A binder for this site on an ArsR family transcriptional regulator from the TACK group of archaea faced a mixed chemical problem. The surface, mostly helical with a little loop, set leucines and valines among glutamate, lysine and arginine. Greasy side chains gain from being covered, while charged ones pay for losing water unless they find a partner.

The target sequence was: MSNSFLENPENEIEVLMGDIVRVLGLLLGRLWLSELCSEVSAFRTSLGRPQDFSEKDLKNAIKRLEDLKIVSVEEGLRATFGAPEQDFLVGLNVAVPIIEFLSKDEDVKRYRLLLKGS

The starting binder, a nanobody, was: QVQLQESGGGLVQPGGSLRLSCAASGLTSSNYLMSWYRQAPGKERELVATTFSSTGSNQYADSVKGRFTISRDNAKNTVSLQMNSLKPEDTAVYYCNLMLGDRGDGGPYWGQGTQVTVSS

Predicted structure:
């Protein structure tokens, strides 16, 4: 299956989809939707890309990634200091094309270099 | 500092078996993607098998499905590749590759390789 949004995004949602894949690839774990929102924002900011997106945009991008089988989404209860909160747990589905993309991605490489320098 | 050391390569006859091991040290995260790649003379390095620590998911190249099995030993921080029913076309230098779920020091990290030769 083509993952053209990773290399040649055609709109803002496709850019966001690519950022989600990169962030999940950097952490190689599952993130709650609320955590993913923060991580994507930090990713963009570190790369000098102060783009805003809504939670609705993030959910839309995640749904498209789920339809493509690139991520899995599981509803659950996230622990808090208070009562557990309903949230969505998002994880990267590991496949050969995605692994190969992440190993070569310039945004991922640049982000890692910036974090080492800080 | 992350370091990878492969072992277990050697010379075997067609139909034989080998078990490769990759010992990792210096891991900063329990979330990782560990893969075996191989490179035959005159060919590009290709992915053989991969394991994802977070989900336990394993993936294989079509050419090795049913013959190779990747596994983890968390107590020893090792990942192994059991290679059965070996063929001459499996002859290559096998490399361990690690990607850590670490924003800064996530790799990729490469071992130095171990030679596997399948010949009568």
């Amino acid at each position: 299956m083509s993952n053209s949004f990773l290399e040649n995004p055609e709109n803002e949602i496709e850019v966001l989809m690519g950022d989600i894949v990169r962030v999940l690839g950097l952490l190689l774990g599952r993130l709650w939707l609320s955590e993913l929102c923060s991580e994507v924002s930090a990713f963009r900011t570190s790369l000098g890309r102060p783009q805003d997106f809504s939670e609705k945009d993030l959910k839309n991008a995640i749904k498209r990634l789920e339809d493509l089988k690139i991520v899995s989404v599981e509803e659950g209860l996230r622990a808090t200091f208070g009562a557990p909160e309903q949230d969505f747990l998002v994880g990267l589905n590991v496949a050969v094309p995605i692994i190969e993309f992440l190993s070569k991605d310039e945004d991922v490489k640049r982000y890692r270099l910036l974090l080492k320098g800080s | 500092q992350v370091q990878l050391q492969e072992s277990g390569g050697g010379l075997v006859q067609p139909g034989g078996s080998l078990r490769l091991s990759c010992a990792a040290s210096g891991l900063t995260s329990s979330n990782y993607l560990m893969s075996w790649y191989r490179q035959a003379p005159g060919k590009e390095r290709e992915l053989v098998a991969t394991t994802f620590s977070s989900t336990g998911s394993n993936q294989y190249a079509d050419s090795v499905k049913g013959r190779f099995t990747i596994s983890r030993d968390n107590a020893k921080n090792t990942v192994s590749l059991q290679m059965n029913s070996l063929k001459p076309e499996d002859t290559a230098v096998y490399y361990c590759n690690l990607m850590l779920g670490d924003r800064g020091d996530g790799g990729p990290y490469w071992g130095q390789g171990t030679q596997v030769t399948v010949s009568s």

Every structure and every gain, loss or tie here was a computational estimate, with nothing measured. Numbering ran sequentially along each chain, without an antibody scheme. Each swap was made on the binder's baseline, the best design up to that point.

In the first round, R103F in CDR3 lowered predicted affinity relative to the starting design. The swap traded a positive charge for an aromatic ring, but neither version could be placed on the target with confidence, so no contact explained the decline.

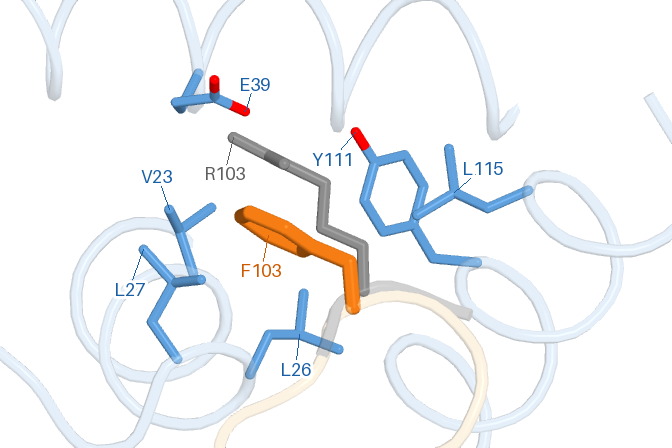
The binder's R103F swap near target L27, E39 and L115, with the old side chain gray, the new one orange and target residues blue. Throughout, dashed lines are the polar contacts of just the one model drawn; the discussion ignores those that don't recur across predictions.

Round two changed CDR3 with G101S, and the predicted outcome was a decline. Serine allows fewer backbone shapes than glycine, which may have mattered, though the binding position remained uncertain. The starting design stayed as the baseline.

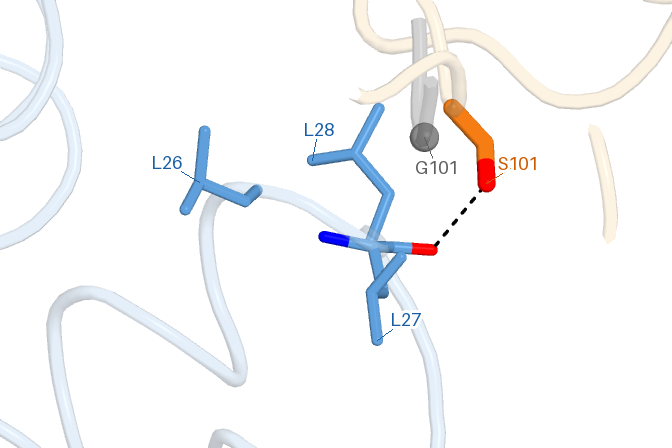
G101S beside target L26, L27 and L28.

Round three paired F52L in CDR2 with L100F in CDR3, and was predicted to come out far ahead. A definite pose emerged, with binder L52 resting against target L28 and binder F100 grazing target L26, L28 and R112. Hydrophobic groups from two loops now met the same leucine, a plausible source of the gain, although this round could not divide the credit. Both swaps entered the baseline.

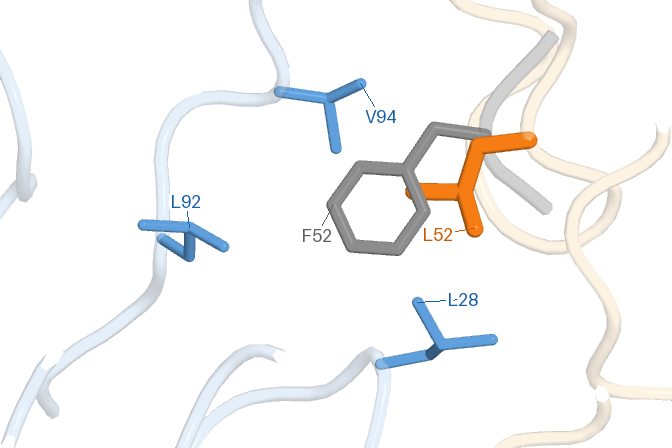
F52L with target L28, L92 and V94.

In round four, Q59M in CDR2 with F100V seemed to disfavor the modelled complex. Methionine extended the glutamine's packing from target V94 to A95 and I99, and binder T50 also reached that isoleucine. Valine kept the ring's light contacts. The contacts did not explain the loss, and the pair was dropped.

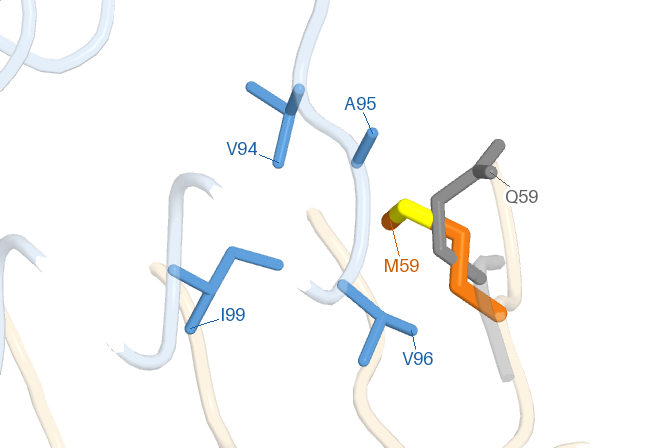
Q59M with target V94, A95, V96 and I99.

With M99D in CDR3, round five, predicted affinity increased. Methionine had only brushed target L28 and R112, whereas aspartate packed against the leucine and formed a salt bridge with the arginine. Binder L52 also settled against target V94. Giving the arginine an opposite charge was the likely benefit, and D99 was carried forward.

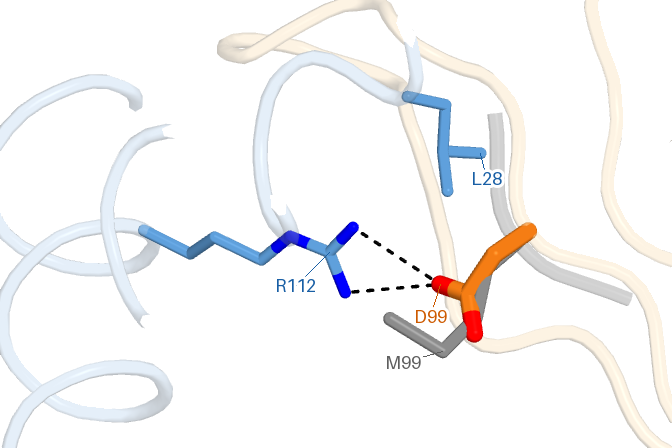
M99D with target L28 and R112.

Round six introduced Y32S in CDR1 and G101R, and the computed result was a steep decline. The tyrosine had skimmed target L28, and the glycine had lain lightly along target L26, L27 and L28. Afterwards no reliable pose remained. A long, charged arginine may have fitted poorly against those leucines, but the tyrosine's removal could also have contributed.

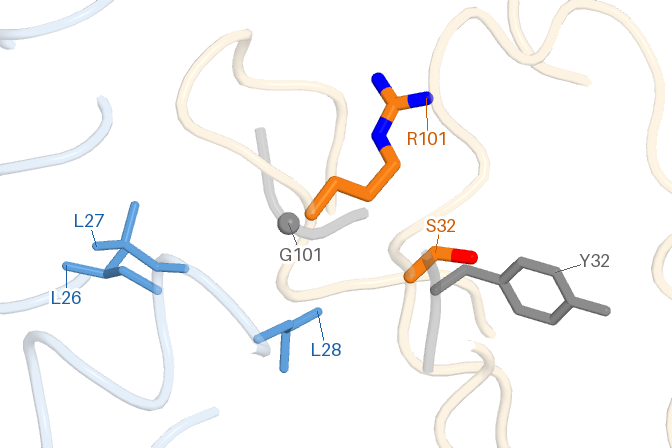
G101R and Y32S near target L26, L27 and L28.

Round seven, Y32K with R103G, was predicted to finish about level with the baseline. Lysine made no lasting contact where tyrosine had grazed target L28. Binder R103 had packed on target L27 and paired with E39, while glycine merely brushed target L115. Binder L52 left target V94, but binder F100 pressed more closely on target L26, L28 and L102, perhaps offsetting the losses. The baseline stood.

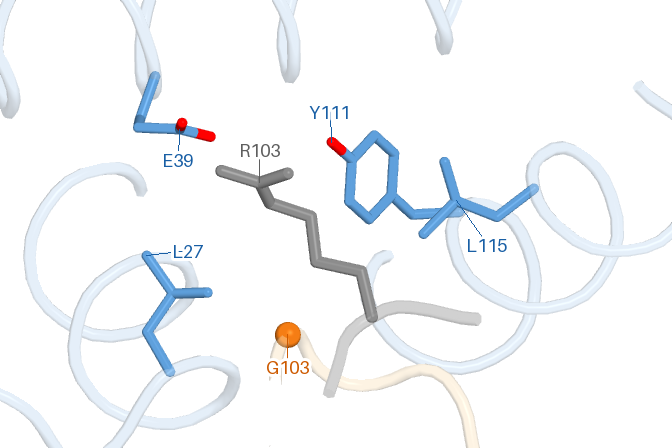
R103G with target L27, E39, Y111 and L115.

In round eight, F100W with R103F appeared to disfavor the modelled complex strongly. The phenylalanine's light touch on target L28 and the arginine's contacts with target L27 and E39 gave way to an uncertain pose. Since position 103 had tolerated glycine in the previous pair, added bulk at either position seemed a likelier cause than the lost salt bridge alone.

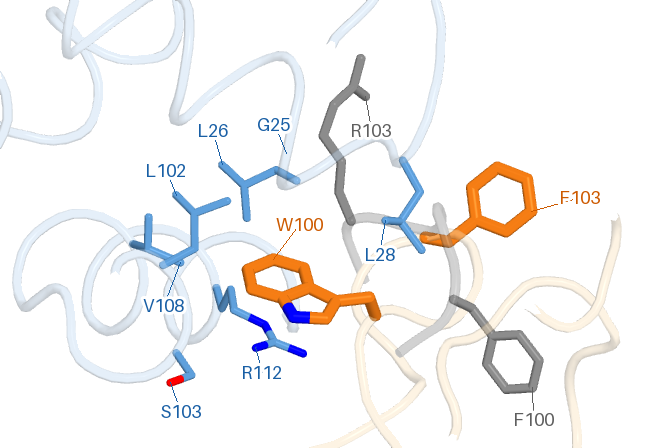
F100W and R103F with target residues including L26, L28, L102 and R112.

After G107Q in CDR3, round nine, predicted affinity was roughly maintained. The glycine's backbone hydrogen bond to target R112 was replaced by glancing contacts with target R112 and K116. Binder F100 gained packing on target L28, L102 and R112, while binder L52 lost target V94. These shifts may have cancelled, and the swap was not kept.

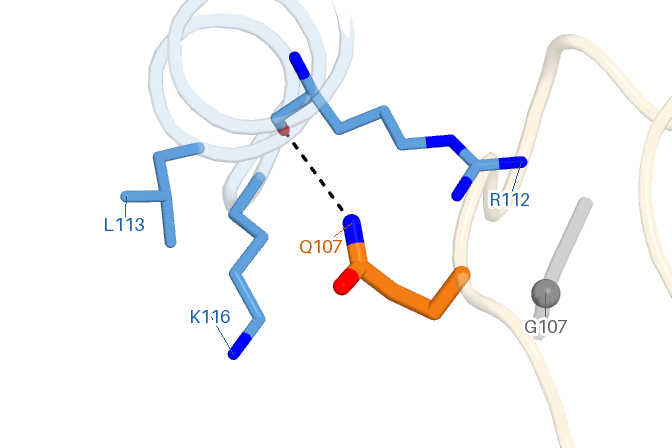
G107Q with target R112, L113 and K116.

Round ten made the CDR2 swap S54W, and the outcome for predicted binding was a large decline. Serine had sat at the edge of target L28, and with tryptophan the binder had no dependable placement. Even beside a leucine, a large hydrophobic ring needs room, and here it probably had too little.

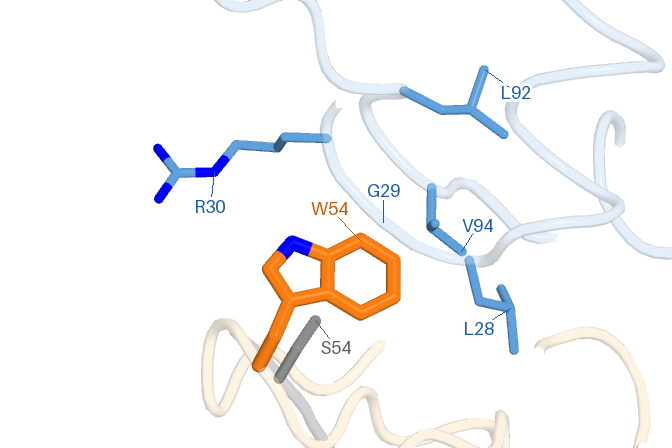
S54W with target L28, G29, R30, L92 and V94.

Round eleven combined N31L in CDR1 with G106D in CDR3, and was expected to fall far behind. Asparagine had hydrogen-bonded to the backbone of target L28, which a leucine side chain cannot do. Glycine had lightly touched target R112, and placing an acid there brought no evident reward, as the pose became unresolved. Either swap could have been responsible.

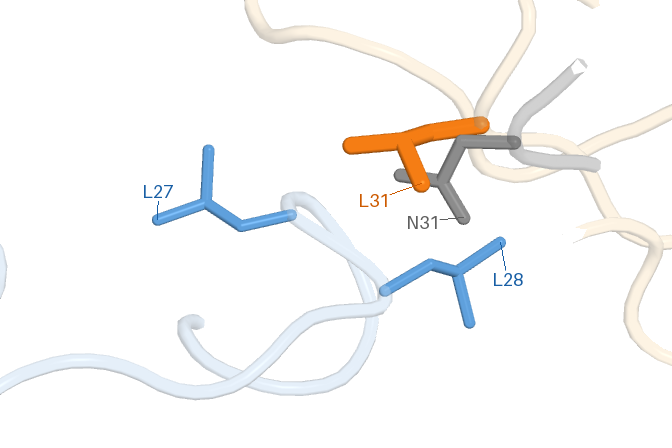
N31L beside target L27 and L28.

In round twelve, L52A with G104R in CDR3 seemed to favor the modelled complex. Alanine gave up the leucine's packing on target V94, while arginine brushed target L115, K116 and S118, where glycine had made no stable contact. Elsewhere, binder S54 gained a hydrogen bond to the backbone of target L28, and binder F100 packed on target L26 and L28. The benefit may therefore have come from reseating the neighbors, though neither swap was tested alone. Both joined the baseline.

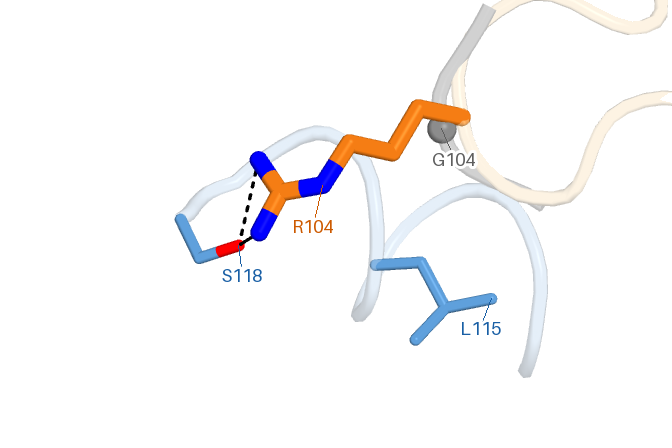
G104R with target L115 and S118.

With L33E in CDR1, round thirteen, predicted affinity decreased sharply. The leucine had packed against target L28 and I99, and the glutamate variant had no trustworthy pose. The likely reason was the cost of burying a charge between hydrophobic side chains that offered it no partner.

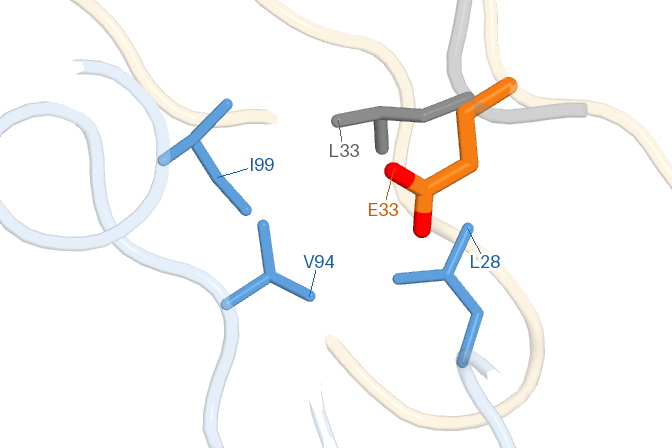
L33E, laid onto the earlier design's pose, with target L28, V94 and I99.

Round fourteen altered CDR3 with G107S and P108L, and the computed outcome was a severe decline. The glycine backbone had hydrogen-bonded to target R112 and the proline had grazed it, but the variant could not be positioned reliably. Glutamine had been tolerated at 107 on an earlier baseline, so suspicion leaned toward losing proline's rigidity, without proof.

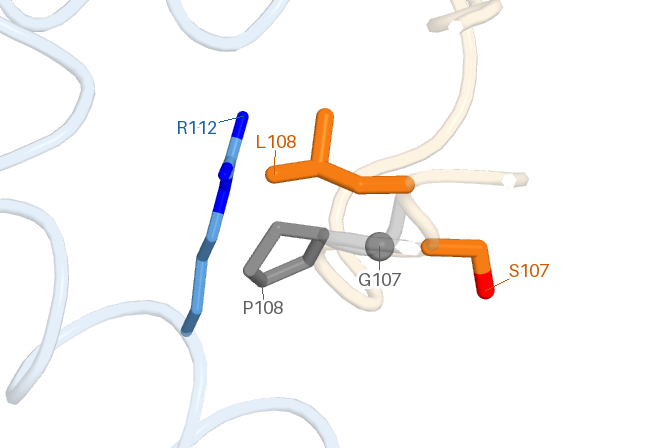
G107S and P108L near target R112.

Round fifteen, F100I, was predicted to come out behind. The ring had packed on target L26, L28, L102 and R112, whereas isoleucine only skimmed the first two. Binder N31 gained packing and a hydrogen bond at target L28, and binder Y37 met target S103, but binder S54, G101 and G106 lost their hydrogen bonds. The smaller, branched side chain apparently seated the loops differently, and F100 stayed.

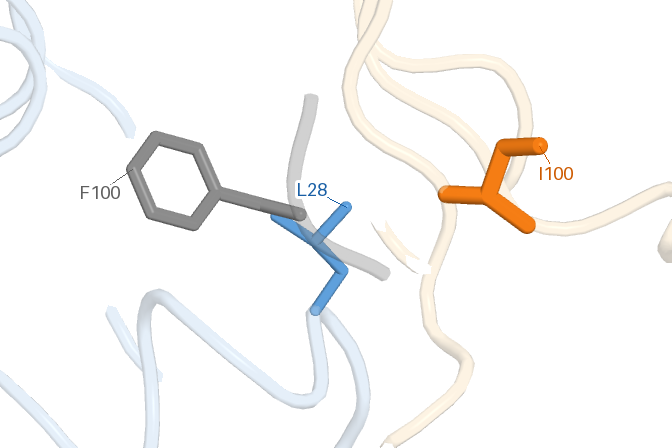
F100I near target L28, with the old binder laid onto the new pose.

In round sixteen, F100L appeared to disfavor the modelled complex. Leucine still packed on target L26 and L28 but no longer reached L102 or R112. This reversal isolated one of the swaps from round three, and suggested that the ring's reach mattered beyond its hydrophobicity.

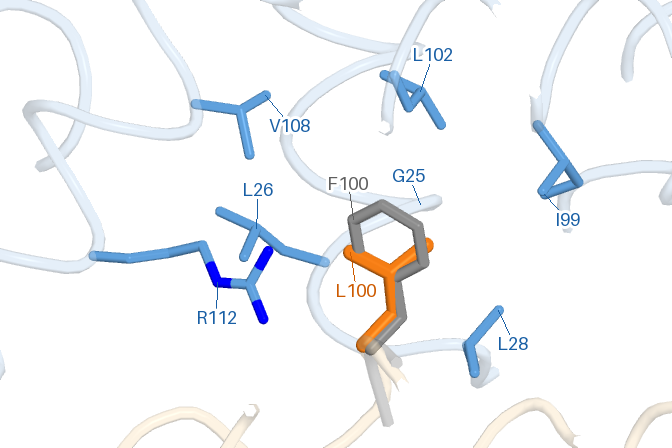
F100L with target residues including L26, L28, L102 and R112.

The best design overall was therefore the baseline from round twelve, carrying F52A, M99D, L100F and G104R. It had a confidently modelled interface and was predicted to bind far better than the start.

Its sequence was: QVQLQESGGGLVQPGGSLRLSCAASGLTSSNYLMSWYRQAPGKERELVATTASSTGSNQYADSVKGRFTISRDNAKNTVSLQMNSLKPEDTAVYYCNLDFGDRRDGGPYWGQGTQVTVSS

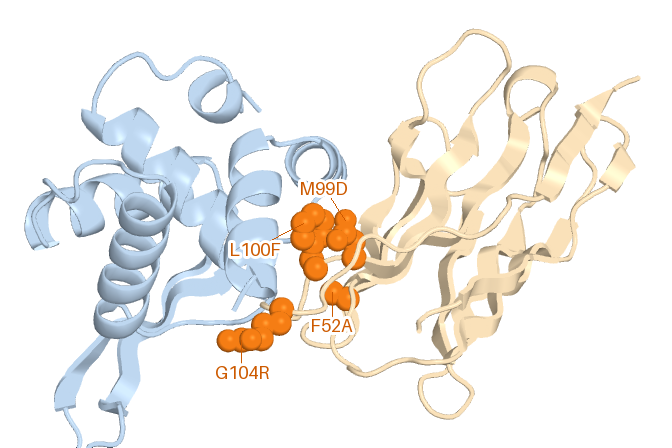
The whole final complex, with the target pale blue, the binder pale orange and side chains that differ from the start as orange spheres.

What the predictions favored, above all, was hydrophobic cover of the right size around target L28. Binder position 33 suited leucine, spanning target L28 and I99, and position 100 suited phenylalanine, reaching target L26, L28, L102 and R112. Binder L47 extended that cover over target V96, I99 and E100, and binder Q59 lay on target V94, though neither was varied alone.

Around this core, the predictions favored well-placed polar partners. Target R112 took an aspartate at binder 99 and backbone hydrogen bonds from binder G106 and G107. A small serine at binder 54 and glycine at 101 bonded to the target backbone at L28 and L26, respectively. Binder E44 and R103 paired with target K104 and E39, though the first was untested and the second looked dispensable.

The changes to avoid, by these estimates, were a charge at binder 33, a bulky ring at 54, a smaller aliphatic side chain at 100 and replacement of glycine at 101. Tryptophan at 100 and changes at 31, 106 and 108 also warranted caution, although each fared badly only alongside another swap.